Designing a nanobody against a wild rice NB-ARC domain-containing protein

Our target is an NB-ARC domain-containing protein from the wild rice Oryza meridionalis, or possibly just one domain of it. The site lies near the end of the chain, where a helical stretch leads through a loop into a strand, mixing hydrophobic and charged side chains.

Here is the target: MPLHSLRSLHLGYCGSIPQLPERLGGLTALTEPSIWNCGGIKFLPESIQQLTNLLILDIAACPELKLWCTADENVMKLAHIKRKLSIRA

And here is our starting binder, a nanobody: EVQLVESGGGVVQPGGSLRLSCAASGSDFSINALAWYRQAPGKQRELVALITSGGRIKSADSVKGRFTISRVNAKDTVYLQMNSLRPEDTALYYCYMYDPGTDPINSYWGQGTLVTVSS

The predicted pose of the binder on its target:
């Protein structure tokens, strides 16, 4: 049960990982995830919308993911984040 | 230097209508997504409605059919038309802007405008 109580998740140096799993949406206590230097990740899973406790999303050194965050249909998937977005390439 | 200034809040009877306005400055409004959030006393802030730069709209289920978000890019302004207001709509309503044109991509909040629905 410890994963369902995680409030923070920090992913770094994940260059060979092509995507985050849909089961990410099961981390319902998550409030402040960060993703750093994961150049192979091109999108967030649809289940990100299930993480309704998110306060902050911090993404850095992820140019493909930043590009994904600029498209209209994907902006809508981040509308539940309550306090701050910081997304950089 | 981004500023969001809300107006249009007030006191209204159940069943009444209000129109909220939010004037933006300090960024390129036409590429931004705009939204309204609300926060009732003792509750978490929640999304009411969002409109993207391309005109796609997302609204909370609790307000569908009653609230309409719109934007006028020439005025740098986003609106929320609130009809058929209910006491549970009482909240501080915040303007929100998502600016994908900066690095980092940033989000911004207004100060809020109070809506009170009371009999």
């Amino acid at each position: 049960m410890p994963l369902h109580s995680l409030r923070s998740l920090h992913l770094g140096y994940c260059g060979s990982i092509p995507q985050l799993p849909e089961r990410l949406g099961g981390l319902t206590a998550l409030t402040e995830p960060s993703i750093w230097n994961c150049g192979g990740i091109k999108f967030l899973p649809e289940s990100i919308q299930q993480l309704t406790n998110l306060l902050i999303l911090d993404i850095a050194a992820c140019p493909e993911l930043k590009l994904w965050c600029t498209a209209d249909e994907n902006v809508m998937k981040l509308a539940h984040i309550k306090r701050k977005l910081s997304i950089r390439a | 230097e981004v500023q969001l200034v809300e107006s249009g809040g007030g006191v209204v009877q159940p069943g009444g209508s209000l129109r909220l306005s939010c004037a933006a400055s300090g960024s390129d409004f036409s590429i931004n997504a705009l939204a309204w959030y609300r926060q009732a006393p003792g509750k978490q802030r929640e999304l009411v409605a969002l409109i993207t730069s391309g005109g796609r709209i997302k609204s909370a289920d609790s307000v569908k059919g009653r609230f309409t978000i719109s934007r006028v890019n020439a005025k740098d302004t986003v609106y929320l038309q609130m009809n058929s207001l209910r006491p549970e709509d009482t909240a501080l309503y915040y303007c929100y802007m998502y600016d994908p044109g900066t690095d980092p991509i940033n989000s911004y909040w207004g100060q809020g405008t109070l809506v009170t629905v009371s009999s």

Numbering runs sequentially along each chain, without an antibody scheme. All structures and binding outcomes here are computational estimates, and none has been measured. Each design is made from the best so far, which we call the baseline, and compared with it.

We begin with P104I, which is thought to leave the binder less able to bind. In CDR3, isoleucine rests against the target's Arg88 just as proline does. But the binder's Asp103 loses its salt bridge to target Lys66, and its Pro100 leaves target Thr70. Proline's ring restricts the backbone, so it may be holding this loop in shape.

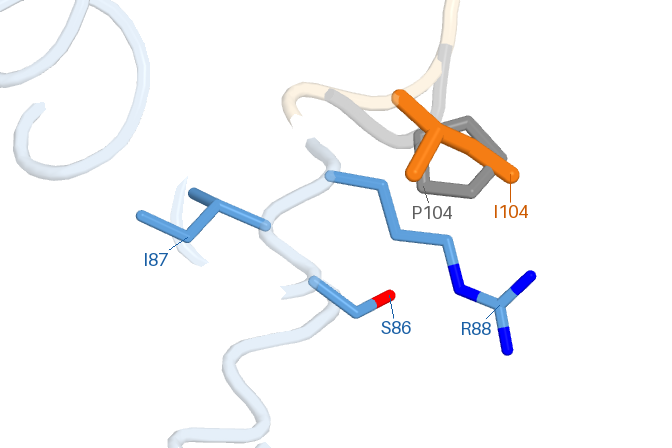
P104I beside target Ser86, Ile87 and Arg88, with the old side chain gray, the new one orange and target residues blue. Only one of the repeated predictions is pictured each time, with dashes for its possible hydrogen bonds; the text follows the consensus of the predictions, so the two can differ.

With G54S+N106Q, the binder is predicted to bind about as before. In CDR2, Ser54 keeps glycine's backbone hydrogen bond to target Asp72 and adds one from its hydroxyl. Position 106, in CDR3, only grazes target Leu85 either way. The extra bond brings no evident gain in this pairing, so the baseline stays.

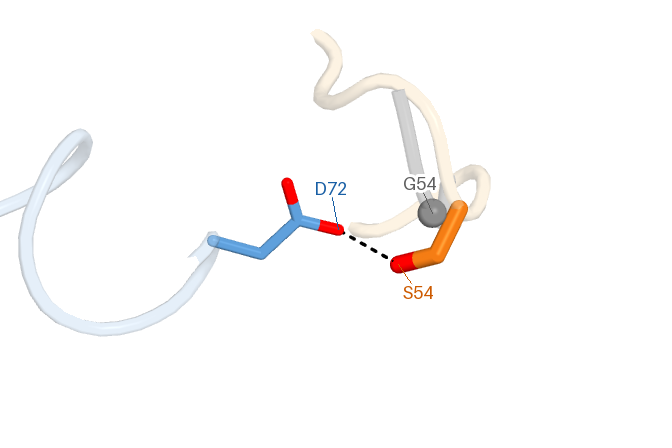
G54S beside target Asp72.

If G54R+Y98E+P100K is introduced, binding is expected to weaken. No reliable bound structure emerges. In the baseline, the binder's Gly54 bonds to target Asp72 and its Pro100 meets Thr70, while its Tyr98 lies against Val75 and Leu85 and hydrogen-bonds to the Cys69 backbone. Putting a charge on that hydrophobic patch is plausibly costly, though we cannot separate the three mutations.

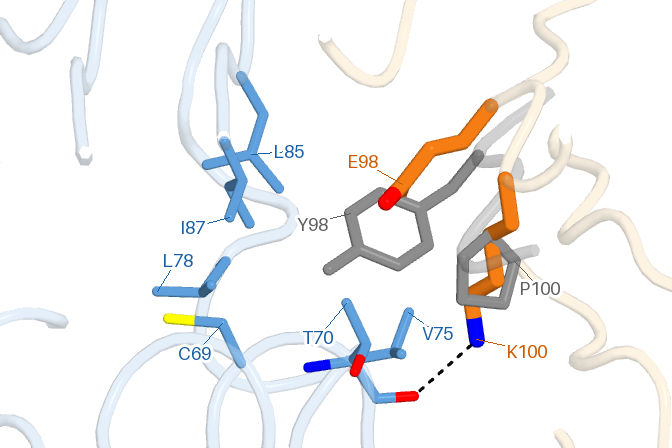
Y98E and P100K with target Cys69, Thr70, Val75, Leu78, Leu85 and Ile87.

The binder with G54S+D103E+S107F is a stronger predicted hit than the baseline. In CDR3, Phe107 trades serine's hydrogen bond to the target's Leu85 backbone for broad packing from Ile81 through Leu85. The binder's longer Glu103 keeps the salt bridge to Lys66 and also reaches the Ala89 backbone, while its Ser54 again bonds to Asp72. The ring's coverage is an attractive explanation, but the credit is shared, and all three mutations go forward.

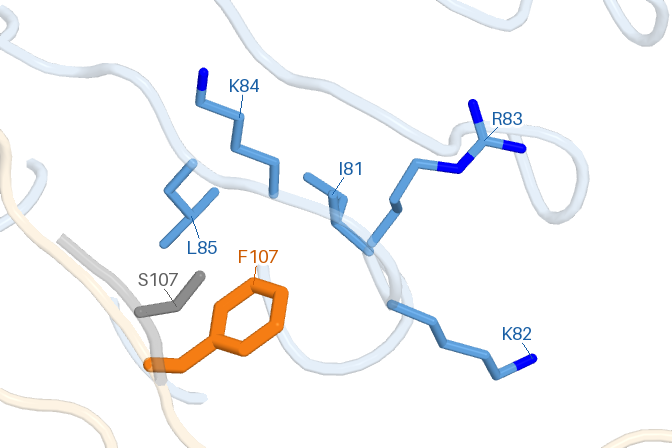
S107F with target Ile81, Lys82, Arg83, Lys84 and Leu85.

Swapping in S53R should, by prediction, make a stronger binder. This CDR2 serine hydrogen-bonds to target Asp72, whereas arginine only brushes Asp72 and Thr70. The contacts do not explain the gain, although a positive charge near the target's acidic Asp72 and Glu73 may help. We keep Arg53.

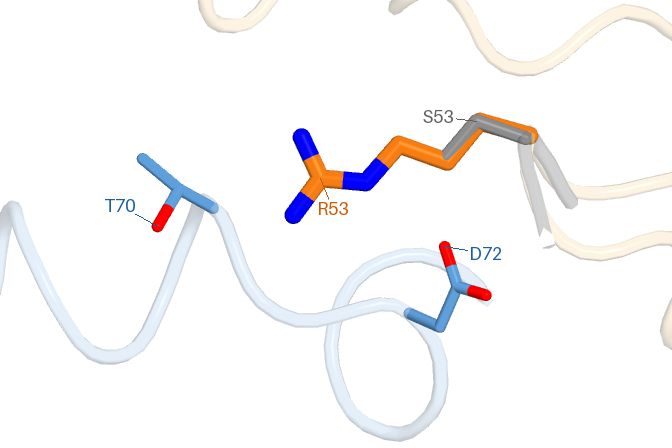
S53R near target Thr70 and Asp72.

When we consider D99E, binding is expected to fall below the baseline. Neither acid makes a lasting target contact from this CDR3 position. Yet the binder's Arg45 loses its backbone hydrogen bond to target Lys82, and its Pro104 leaves Ile87. Perhaps the shorter aspartate supports the loop's shape.

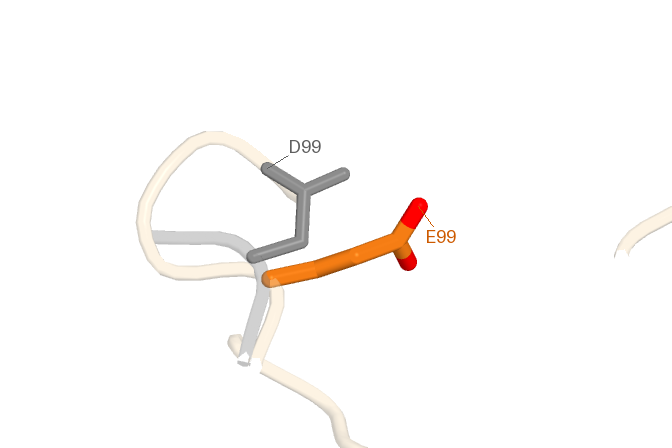
D99E, with no target residue close enough to draw.

On the current baseline, P104I is thought to leave the binder far less able to bind. Proline here lies along the target strand at Ser86, Ile87 and Arg88, and with isoleucine the complex cannot be placed with confidence. That fits a need for proline's compact, constrained shape.

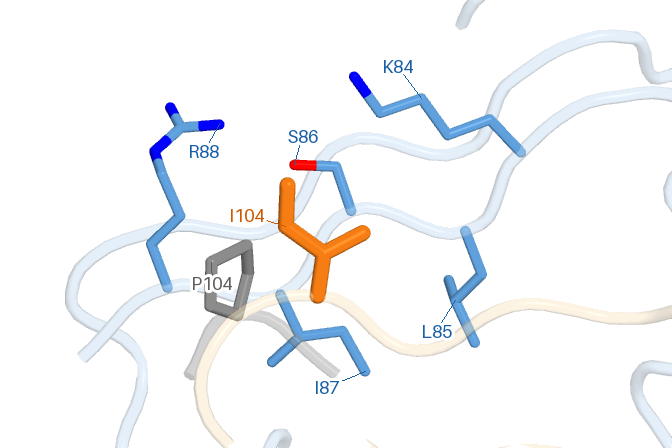
P104I with the target strand from Lys84 to Arg88.

Given P104V+F107S, the binder is modelled as binding less readily. Along the target strand, Val104 retains only Arg88. The binder's Ser107 hydrogen-bonds to the Leu85 backbone but gives up the ring's packing, and its Glu103 loses the Lys66 salt bridge. New hydrogen bonds apparently fail to compensate, and either mutation could be responsible.

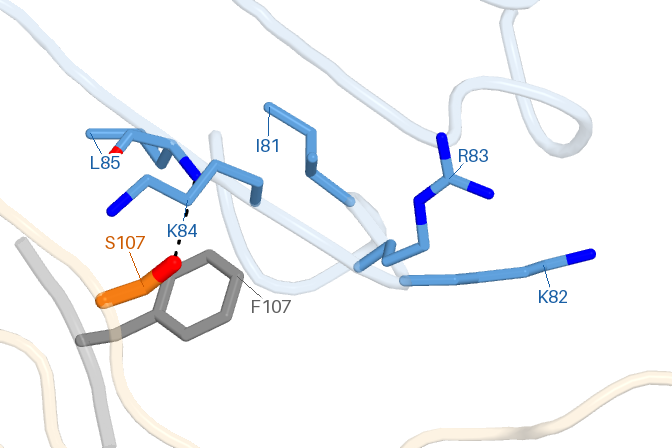
F107S with the target stretch from Ile81 to Leu85.

If we introduce L50W+N106S, predicted binding weakens sharply. No dependable complex remains to inspect. In the baseline, CDR2's Leu50 sits against target Met76, while the binder's Asn106 hardly reaches Leu85. Tryptophan may be too bulky against the helix, though it is not tested alone.

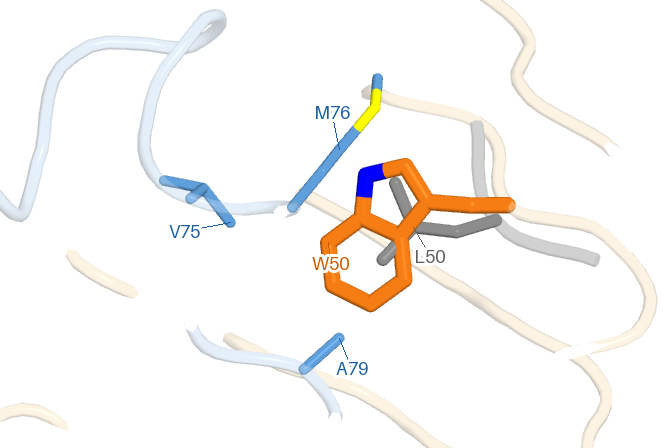
L50W with target Val75, Met76 and Ala79.

The binder with L34M+K58Y comes out as a stronger computed hit. Position 34, in CDR1, has no persistent target contact with either residue. In CDR2, Tyr58 takes over lysine's packing against target Met76, and an aromatic ring may suit methionine better. The binder's Leu47 also joins Met76 as its Thr52 lets go, and its Arg53 bonds to the Thr70 backbone. Both mutations go forward, their contributions unresolved.

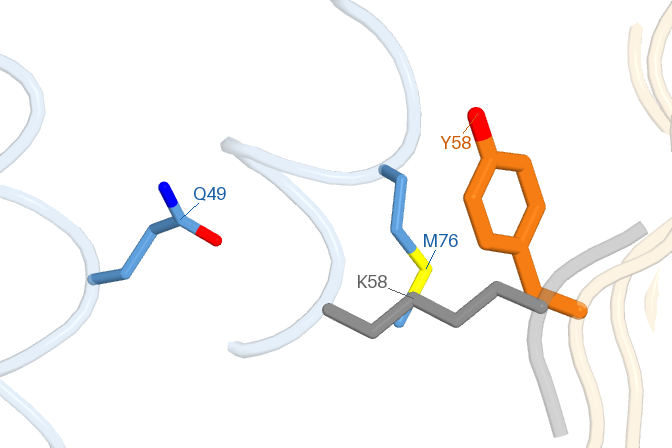
K58Y with target Gln49 and Met76.

Swapping P104I into this baseline is predicted to leave a much weaker binder. Proline's packing on target Ser86, Ile87 and Arg88 gives way to no trustworthy bound arrangement. The changes elsewhere do not seem to relieve the loop's reliance on it.

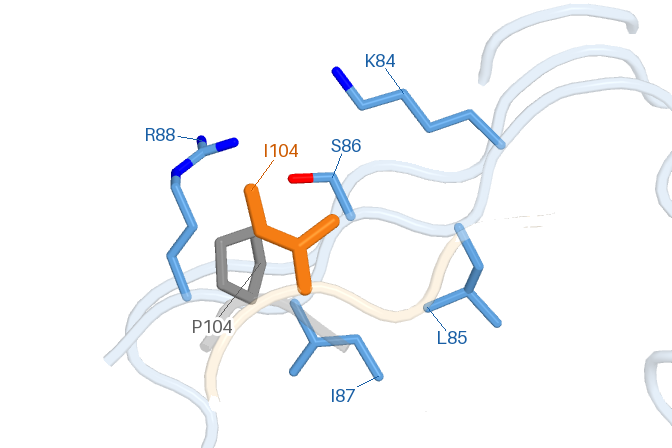
P104I with target Lys84, Leu85, Ser86, Ile87 and Arg88.

With N106Q alone, binding is expected to rise above the baseline. Glutamine, like asparagine, only skims target Leu85, so the contacts offer no explanation. The same mutation made no clear difference earlier alongside G54S, suggesting that its value depends on context. We carry Gln106 forward.

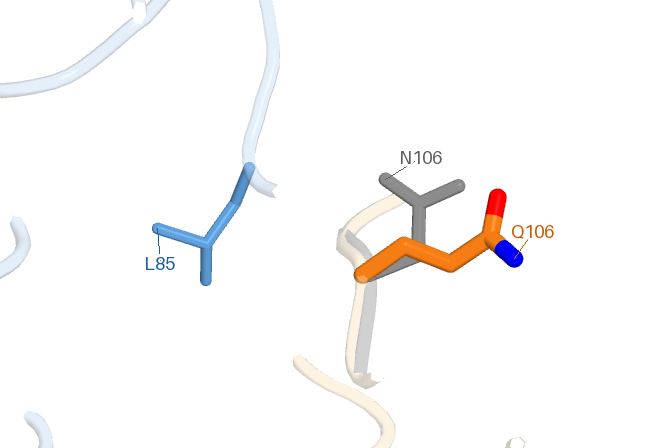
N106Q beside target Leu85.

With that glutamine in place, P104I is thought to leave the binder far less able to bind. The baseline's proline rests on target Ser86 and Ile87, while isoleucine yields no convincing complex. Hydrophobic character alone seems insufficient here.

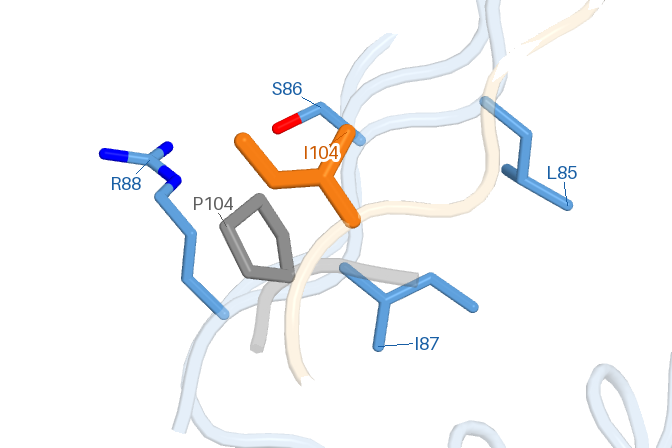
P104I with target Leu85, Ser86, Ile87 and Arg88.

Carrying P100I, the binder is predicted to bind much as before. Isoleucine meets target Thr70 just as proline does. This CDR3 position appears to accept either nonpolar side chain, and the baseline keeps its proline.

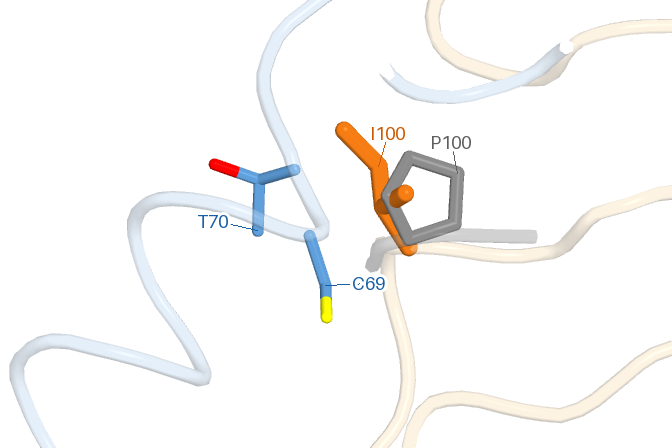
P100I with target Cys69 and Thr70.

If D99E+P100I+P104I is introduced, binding is expected to weaken. The binder's Glu99 stays clear of the target and its Ile100 still meets Thr70, but its Ile104 moves from Ser86 and Ile87 to Lys84. The binder's Tyr98 loses its bond to the Cys69 backbone and gains packing on Leu78 and Ala79. The loop seems to have shifted, consistent with the separate effects of D99E and P104I.

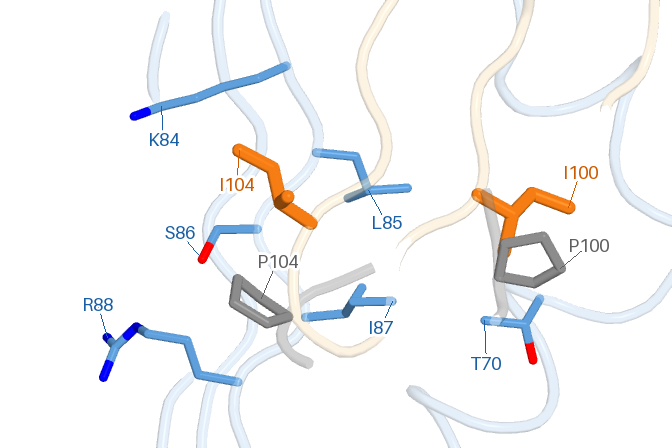
P104I and P100I with target Thr70 and the strand from Lys84 to Arg88.

The binder with E103R is a far weaker predicted hit than the baseline. Its glutamate pairs with target Lys66 and lies against Arg88, while the arginine version has no credible docked structure. Placing a positive charge between these positive side chains probably turns attraction into repulsion.

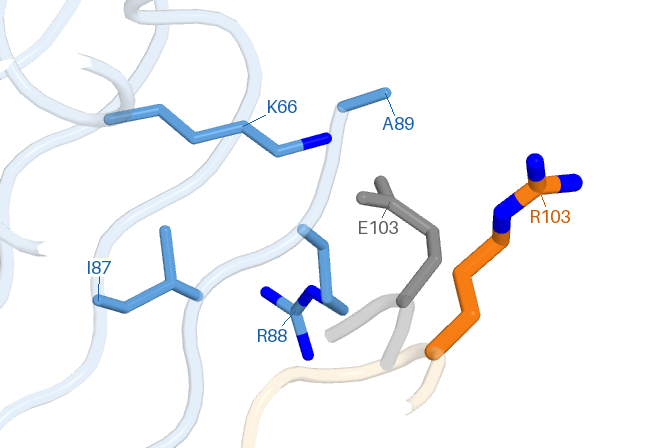
E103R with target Lys66, Ile87, Arg88 and Ala89.

Swapping in F107H is expected to make a much weaker binder. Phenylalanine covers target Ile81 through Leu85, whereas histidine keeps only Ile81 and Leu85. The binder's framework residues Arg45 and Trp109 also lose their hold on target Lys82. This single mutation suggests that a smaller, more polar ring cannot fill the same role.

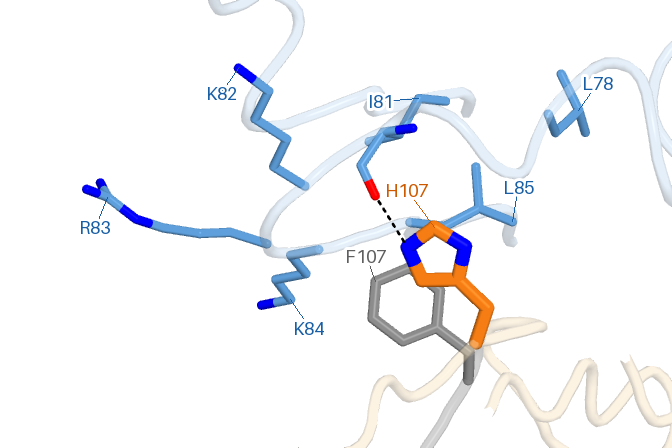
F107H with target Leu78 and the stretch from Ile81 to Leu85.

Our best design, then, carries L34M+S53R+G54S+K58Y+D103E+N106Q+S107F. It is predicted to bind far better than the starting nanobody, and its interface is modelled with confidence.

Here is its sequence: EVQLVESGGGVVQPGGSLRLSCAASGSDFSINAMAWYRQAPGKQRELVALITRSGRIYSADSVKGRFTISRVNAKDTVYLQMNSLRPEDTALYYCYMYDPGTEPIQFYWGQGTLVTVSS

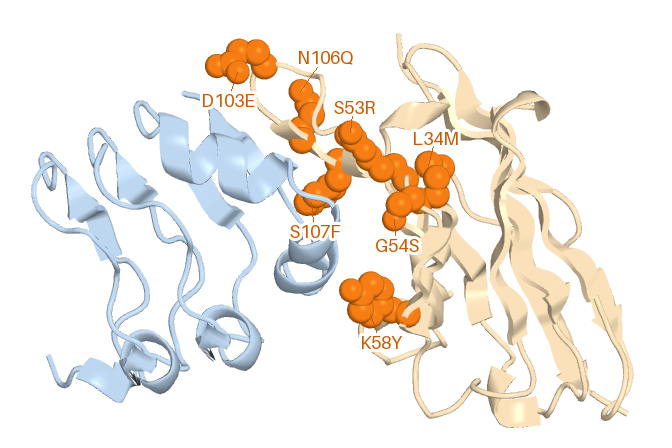
The final complex, with the target pale blue, the binder pale orange and side chains that differ from the start as orange spheres.

So what does this target want? Along its loop and strand, the predictions favor a large hydrophobic ring at binder position 107, proline at 104, and an acid at 103 facing target Lys66. Between them, the binder's unchanged Ile105 packs against target Lys66, Cys69 and Ile87 and pairs with the Ile87 backbone.

On the helical side, the favored design keeps its Tyr98 over target Val75 and Leu85, and a nonpolar residue at 100 against Thr70. Binder positions 52 to 54 offer hydrogen bonds to target Asp72, with arginine preferred to serine at 53, while the binder's Leu47 and Tyr58 cover Met76. The framework contributes too, with Tyr37 bonding to target Ala79, and Arg45 and Trp109 to Lys82. The predictions also favor the binder's Asp99 and, in this setting, Gln106, although neither makes a firm contact.

They argue against arginine at binder position 103, isoleucine at 104, histidine at 107 and glutamate at 99. Less certainly, since these changes came only in combinations, they discourage tryptophan at 50, valine at 104, and new charges at 54, 98 and 100.